# A nanobody against a cysteine methyltransferase from Chloroflexota

Target sequence: MPPCPPDRTTWTALSLFERIHLVVACVPPGNVATYGQIAIIACGTIRGARTVGWSLHGLTDAQAEVIPWWRIINAQGRISTSCREHSAELQRQLLEAEGIVFDANGRTSLADYAWPVASEAMFFAQLSST

Starting nanobody (VHH): QVQLVESGGGLVQAGGSLRLSCAASGITLSTYTNGWYRQAPGKERELVAGINAIGDTPYYADSVKGRFTISRDNAKNTVYLQMNSLKPEDTAVYYCAALSPRRDGLNYWGQGTQVTVSS

Modelled complex:
């Protein structure tokens, strides 16, 4: 797995979907991030939030095992696939197994669990991890 | 076809230790998020400990931190829960689960093993 953050040469060579996958892979266990948050970092605009969703929907089984797609939720603190109950239930269980708590209304606290990296600048200012 | 079989439960005095095992067949546990859950009579099932496929540090509920340790032996396809310094409040049926990270994957649950901690 590439380091978080990657070097700038690596980042420049990535496609949009590859950037999205790499940024998502950097969200640590016990945190969540919003689709808009990922979009700001990977796409340069919050308007890319739908593209983030489509990129994660298209993951292969092998990618889904190592790219923590379940850590991405909506800006209301809810799982955005709630209209697909089987996917929403799976995502909630995966998050709960990492210590994320949901209330009776299906909402989690972004104040408590949100990944603090909110911009491309903050993303690249992180210490590299291996 | 897929089975998760818990073992290692029983009766123990407060302050004692038990090691729970969850042996899997029909799936490879290392590609799942594995969790130990417990349910006491009249209470909802709660997550106790979790270990994921990515290799992150395991999660522990606050009530068991420092006392319980989750681990996985990939060669034996088995996940463990080492329970030390047991308290009467730990009395419950303990279940292991394998949660698929794949979007449409299936989740699996064991039948449970009873742990009873006497004062």
């Amino acid at each position: 797995m590439p380091p978080c953050p990657p070097d700038r040469t690596t980042w420049t060579a990535l496609s949009l979907f590859e950037r999205i996958h790499l940024v998502v892979a950097c969200v640590p266990p016990g945190n969540v991030a919003t689709y808009g948050q990922i979009a700001i970092i990977a796409c340069g605009t919050i308007r890319g939030a739908r593209t983030v969703g489509w990129s994660l929907h298209g993951l292969t089984d092998a990618q889904a095992e190592v790219i923590p797609w379940w850590r991405i939720i909506n800006a209301q603190g809810r799982i955005s696939t709630s209209c697909r109950e089987h996917s929403a239930e799976l995502q909630r269980q995966l998050l709960e197994a990492e210590g994320i708590v949901f209330d009776a209304n299906g909402r989690t606290s972004l104040a408590d669990y949100a990944w603090p990296v909110a911009s491309e600048a903050m993303f690249f200012a992180q210490l590299s991890s291996t | 076809q897929v089975q998760l079989v818990e073992s290692g439960g029983g009766l123990v005095q407060a302050g004692g230790s038990l090691r729970l095992s969850c042996a899997a067949s029909g799936i490879t546990l290392s590609t799942y998020t594995n969790g130990w859950y417990r349910q006491a009579p009249g209470k909802e099932r709660e997550l106790v400990a979790g270990i994921n496929a990515i290799g992150d540090t395991p999660y522990y509920a606050d009530s068991v931190k420092g006392r319980f340790t989750i681990s996985r032996d990939n060669a034996k396809n088995t996940v463990y829960l080492q329970m030390n310094s047991l308290k009467p409040e730990d009395t419950a049926v303990y279940y292991c689960a394998a949660l698929s990270p794949r979007r449409d994957g299936l989740n699996y649950w064991g039948q449970g093993t009873q742990v009873t901690v006497s004062s």

The site is largely helical and mixes acidic side chains (D61, E65, E98) with nonpolar ones (W69, W70, L94, A97). The nanobody meets it mainly through CDR2 and CDR3. Residues are numbered sequentially along each chain, without an antibody scheme.

Every structure and binding effect described here is computed, not measured. Each mutant carries its swaps in the nanobody and is compared with the best design so far.

## The polar rim of the site

T33F+N107W is predicted to be severely damaging. Binder T33 only grazes target L94 and A97, while N107 hydrogen-bonds to target Q93. The mutant cannot be placed reliably, so crowding by the two new rings is only a guess. Both swaps are dropped.

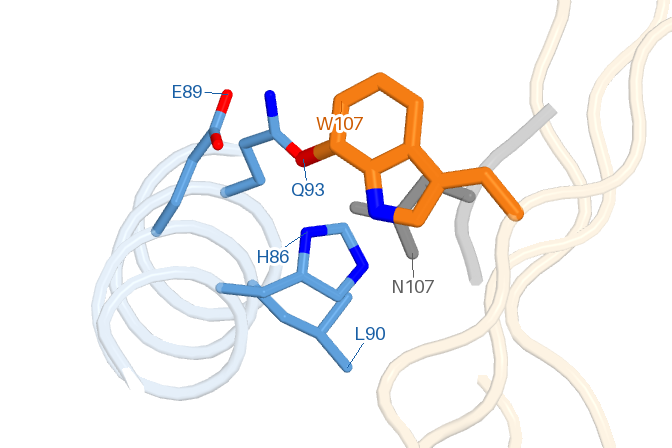
N107W near target H86, E89, L90 and Q93, with the old side chain gray, the new one orange and target residues blue. Dashes in these pictures mark polar contacts in a single prediction; only those that persist from model to model count as bonds in the text.

With D56N+R102S, computed binding goes down sharply, and the starting design stays. Binder D56 forms a salt bridge with target R71, though it also lies near the like charge of E98. Binder R102 pairs with target E65 and rests against D61. Removing both charges may be the problem, but no dependable model of the complex emerges to confirm it.

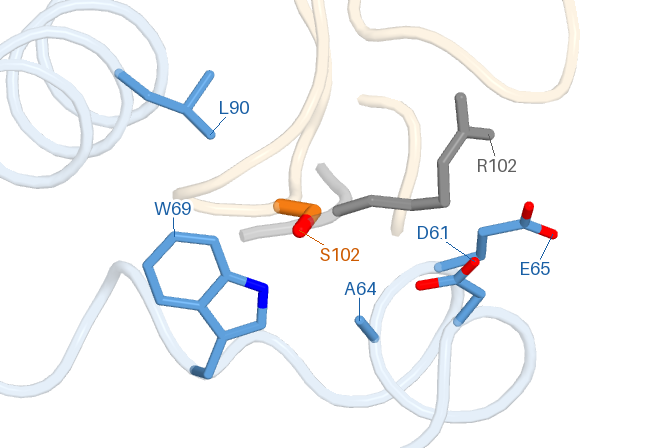
R102S, laid onto the earlier design's pose, near target D61, E65 and W69.

G50D+D56K+R102Y is predicted to bind far worse and is discarded. It gives up the same two salt bridges, puts a lysine where the binder faces target R71, and adds a charge beside nonpolar target A97. Any of these could hurt, and the mutant's position is too uncertain to tell which does.

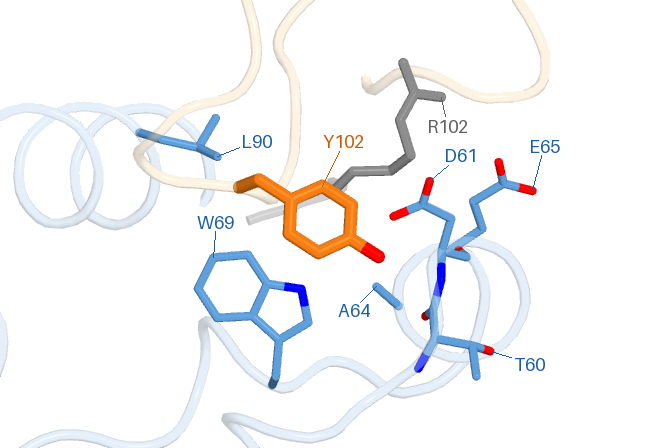
R102Y, laid onto the earlier design's pose, near target D61, E65 and W69.

Y59N+N107S is predicted to be advantageous and becomes the best design so far. Binder Y59 lies across target A97, E98 and G99, and the smaller asparagine keeps the last two. S107 gives up the hydrogen bond to target Q93 and merely brushes L90. Elsewhere, binder R103 now packs against target W69, and D56 is no longer close to E98. The gain may come from this resettling, since the swapped residues themselves lose contacts.

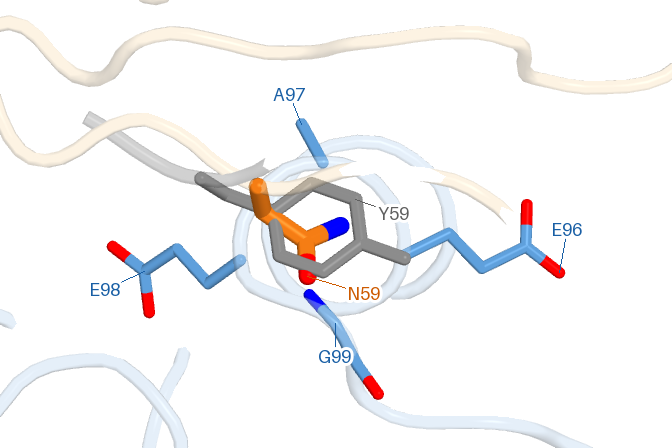
Y59N beside target E96, A97, E98 and G99.

## Around target E65 and A97

R102I+R103M is predicted to destabilize the complex greatly and is not kept. Binder R102 had its salt bridge to target E65, and R103 lay against W69. No reliable arrangement is found without them. One reading is that CDR3 needs some positive charge near this acidic helix.

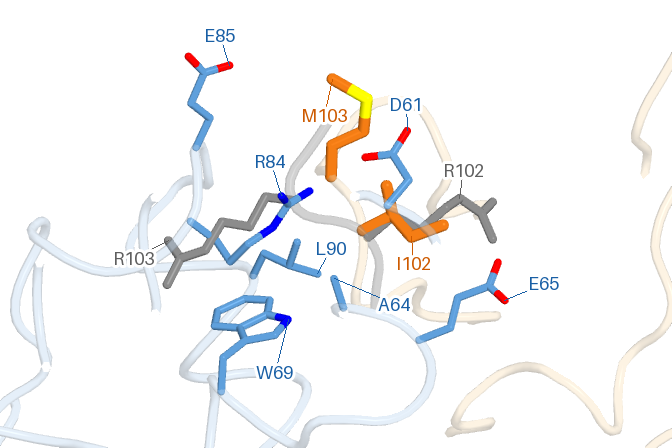
R102I and R103M near target D61, E65, W69 and R84.

P101R+R102I is predicted to bind far better, and both swaps are carried forward. Like the proline, binder R101 packs on target W70 and hydrogen-bonds through its backbone to W69, but it adds a hydrogen bond to the backbone of E65. I102 loses the salt bridge yet still rests on target D61. Binder N59 gains a hydrogen bond to the backbone of target A97, R103 gains a backbone hydrogen bond to S87, and N52 packs against E98.

The previous mutant also contains R102I, so that swap is evidently acceptable in the right company. Here the loop retains R103 and exchanges a rigid proline for a flexible residue, which may let it seat better.

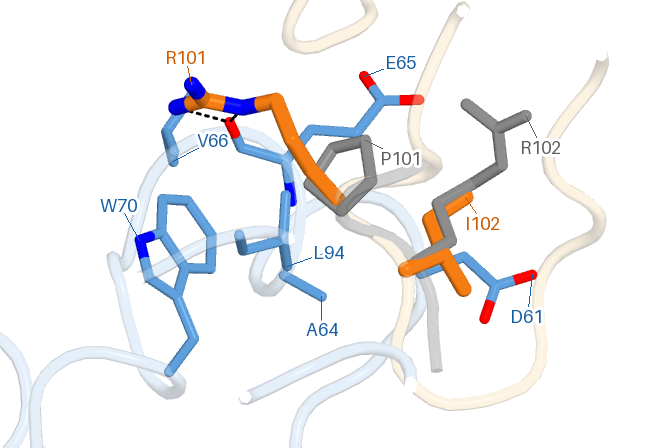
P101R and R102I among target D61, A64, E65, V66 and W70.

N59Y+R101L is predicted to be harmful, and neither swap is adopted. The tyrosine again covers target A97 to G99 but lacks the hydrogen bond to the A97 backbone. Binder L101 packs on target E65 and W70 and keeps the bond to W69, while losing the one to the E65 backbone. Two hydrogen bonds go at once, so the cost cannot be assigned to either.

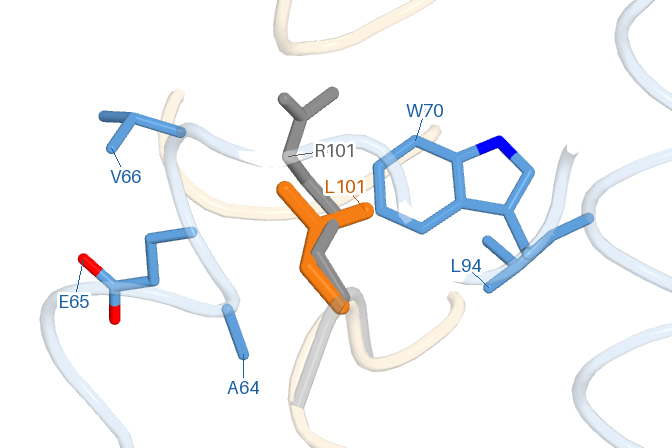
R101L beside target A64, E65, V66 and W70.

Computed binding goes down for N59R+S107V, which is set aside. Binder R59 reaches the backbones of target P29 and E98 in place of the bond to A97, and V107 only skims target L90 and Q93. Binder N52 loses its packing on target E98, and R103 its bond to S87. The longer residue at 59 may gain its contacts at the expense of the fit elsewhere.

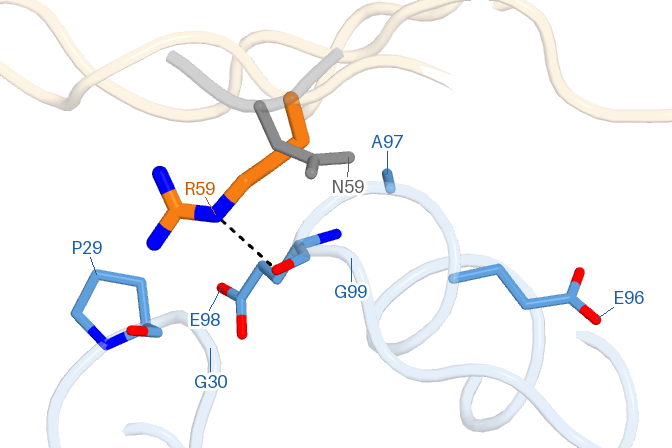
N59R near target P29, A97, E98 and G99.

## The R84 to S87 stretch and its neighbours

D104F+G105D+S107T is predicted to be strongly damaging and is rejected. In the best design so far, binder D104 forms a salt bridge with target R84 and a hydrogen bond to S87, while the G105 backbone bonds to H86. F104 can only lean on R84, D105 hardly reaches H86, and T107 adds little. Hydrogen bonds from binder N52 and N59 also vanish. The loss of the polar cluster is a likely cause.

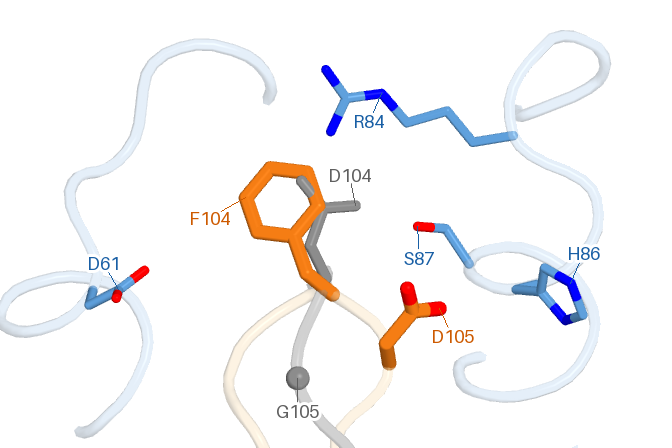
D104F and G105D near target R84, H86 and S87.

N52L+G105F is predicted to bind much worse and goes no further. Binder L52 packs on target P29 and E98 but cannot make the asparagine's hydrogen bond to E98. F105 lies against target D61, and the bond to H86 is gone. Binder R103 and D104 both lose their bonds to target S87, although new ones form elsewhere. Glycine may permit a loop shape that larger residues disturb.

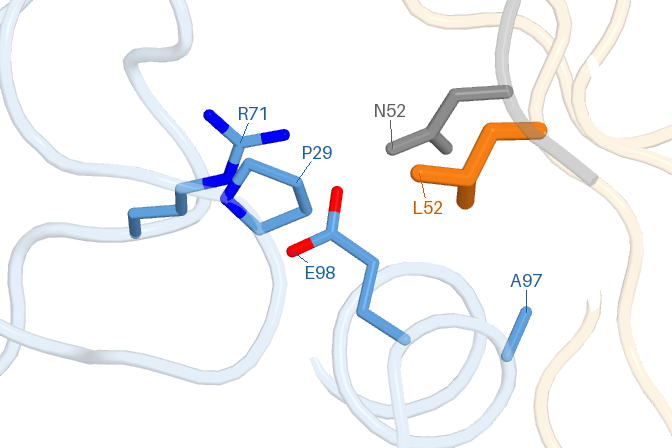
N52L near target P29, R71, A97 and E98.

For N52T+R101P, computed binding falls steeply, so both swaps are left behind. Binder T52 touches target E98 without a hydrogen bond. The restored proline keeps its contacts with target W69 and W70 but loses the bond to the E65 backbone, and binder R103 comes off W69. This fits the idea that proline constrains the loop unfavorably, though N52T may share the blame.

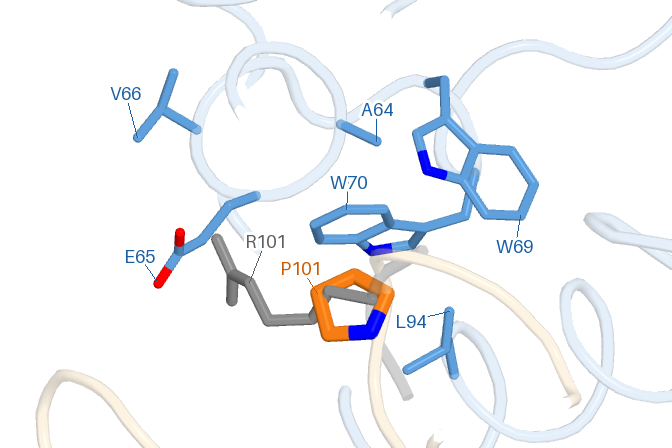
R101P beside target E65, V66, W69 and W70.

R103S+D104V is predicted to be very harmful and is dropped. Binder R103 had packed against target H57 and W69 and bonded through its backbone to S87, while D104 held R84 and S87. Both short replacements do little more than graze target L90, and binder G105 loses its bond to H86. This part of CDR3 appears to have let go of the target.

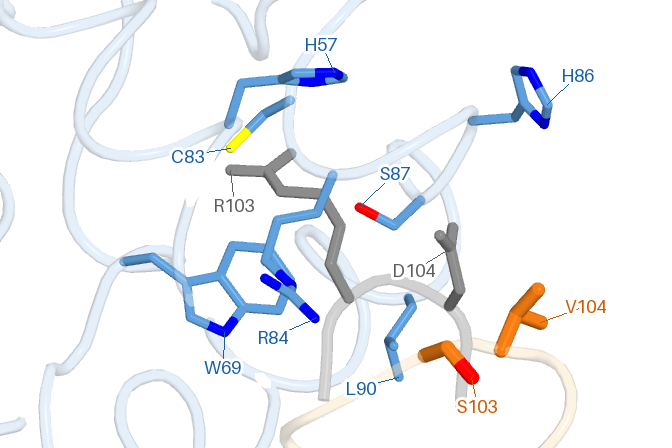
R103S and D104V near target W69, R84, H86, S87 and L90.

D56N+D104L is predicted to destabilize the complex and is not retained. Binder D56, which by now only packs on target P29, gives way to an asparagine with no lasting contact. L104 trades its links to target R84 and S87 for packing on L90. Binder R103 loses target W69 and S87, and N59 loses its bond to A97. Nonpolar contact seems an incomplete substitute for the aspartate's charge pairing.

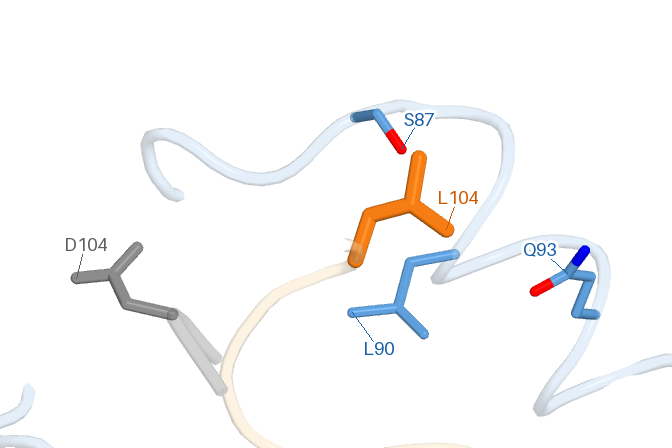
D104L near target S87, L90 and Q93, with the old binder laid onto the new pose.

## CDR2 and the patch at target W70

G50A+A53R+R101L is predicted to stabilize the complex, and all three swaps are carried forward. The methyl group of binder A50 packs on target A97, which glycine scarcely reached. Binder A53 had no steady contact, whereas R53 hydrogen-bonds to the backbone of target E65. L101 gives up its own bond to that backbone, but packs on E65 and W70 and keeps the bond to W69. Binder N52 loses contact with target E98.

R101L was earlier part of a mutant predicted to bind worse. This time an arginine from CDR2 takes over the E65 bond, which may be why leucine now suits, although no swap is tested alone.

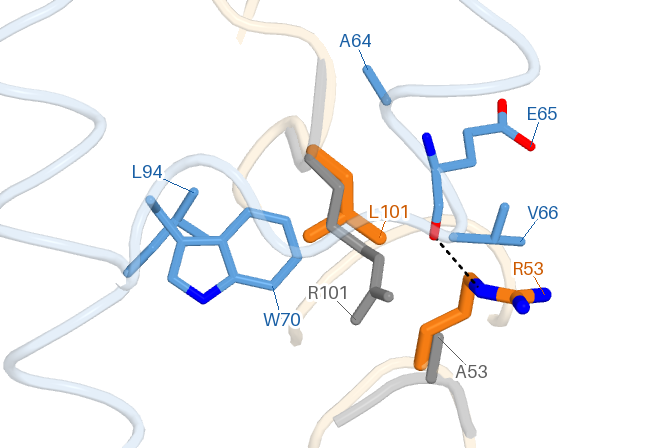
R101L and A53R near target A64, E65, V66 and W70.

S100F+L101H is predicted to bind far worse and is discarded. Binder S100 lightly touches target L90 and L94, and L101 sits against E65 and W70. The model finds no trustworthy placement for the mutant. A bulky ring at 100 or a more polar one at 101 could each disturb this largely nonpolar patch.

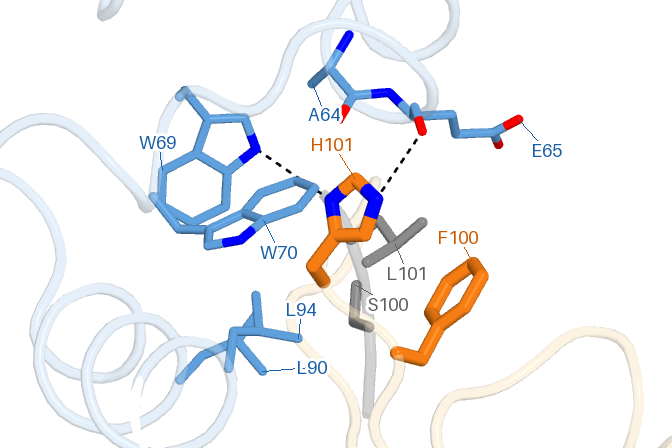
L101H and S100F near target E65, W69, W70, L90 and L94.

With L101W+R103Q, computed binding goes down a long way, and the best design so far stands. Binder W101 keeps the leucine's contacts and adds target A64. Q103 still packs on target W69 but loses the backbone bond to S87. Binder G105 loses target H86, and L47 shifts from A97 to E96. The larger ring or the missing charge may displace the loop.

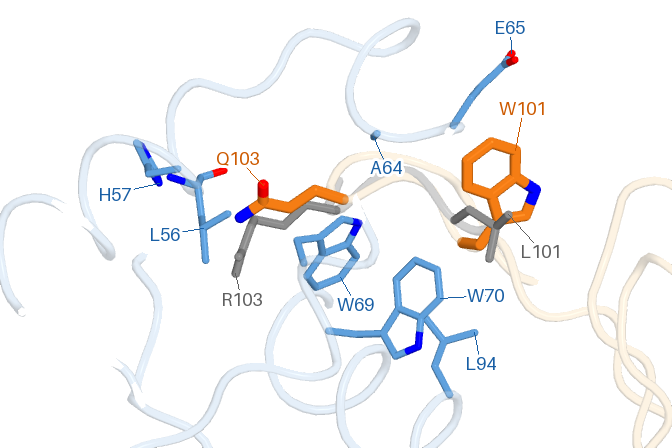
L101W and R103Q near target A64, E65, W69 and W70.

## The interface as a whole

The best design overall carries G50A+A53R+Y59N+P101L+R102I+N107S. It is predicted to bind far better than the starting nanobody, and its interface is modelled with confidence.

Final sequence: QVQLVESGGGLVQAGGSLRLSCAASGITLSTYTNGWYRQAPGKERELVAAINRIGDTPNYADSVKGRFTISRDNAKNTVYLQMNSLKPEDTAVYYCAALSLIRDGLSYWGQGTQVTVSS

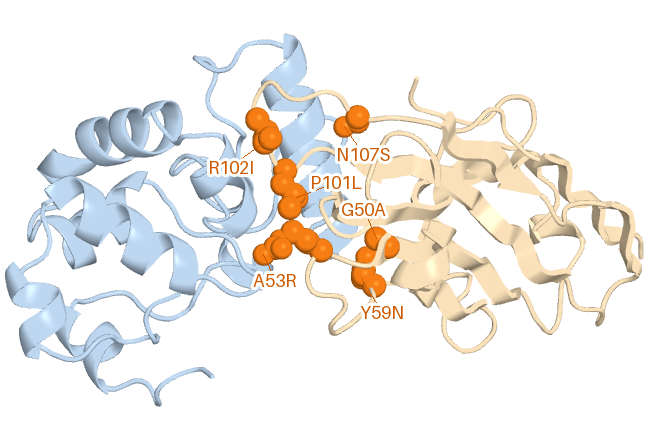
The whole final complex, with the target pale blue, the binder pale orange and the side chains that differ from the start as orange spheres.

Because the swaps come in groups, the preferences at single positions are inferences. The predictions favor a CDR3 that is nonpolar at one end and charged at the other. Binder L99 covers target Q93 and L94, L101 sits on E65 and W70 with a backbone bond to W69, and I102 rests on D61. Binder R103 then lies on target W69 and bonds to S87, D104 pairs with R84 and S87, and G105 offers its backbone to H86. Every mutant that replaces R103, D104 or G105 is predicted to bind worse.

Outside CDR3, the predictions favor nonpolar packing on target A97 from binder L47 and A50, and a short hydrogen-bonding residue, N59, against its backbone. They also favor an arginine that reaches the backbone of target E65, from binder position 101 or, in the best design, from 53.

They weigh against stripping arginine from the CDR3 tip, putting nonpolar residues at binder position 104, enlarging position 59, and adding aromatic bulk at 33, 100, 101, 105 or 107.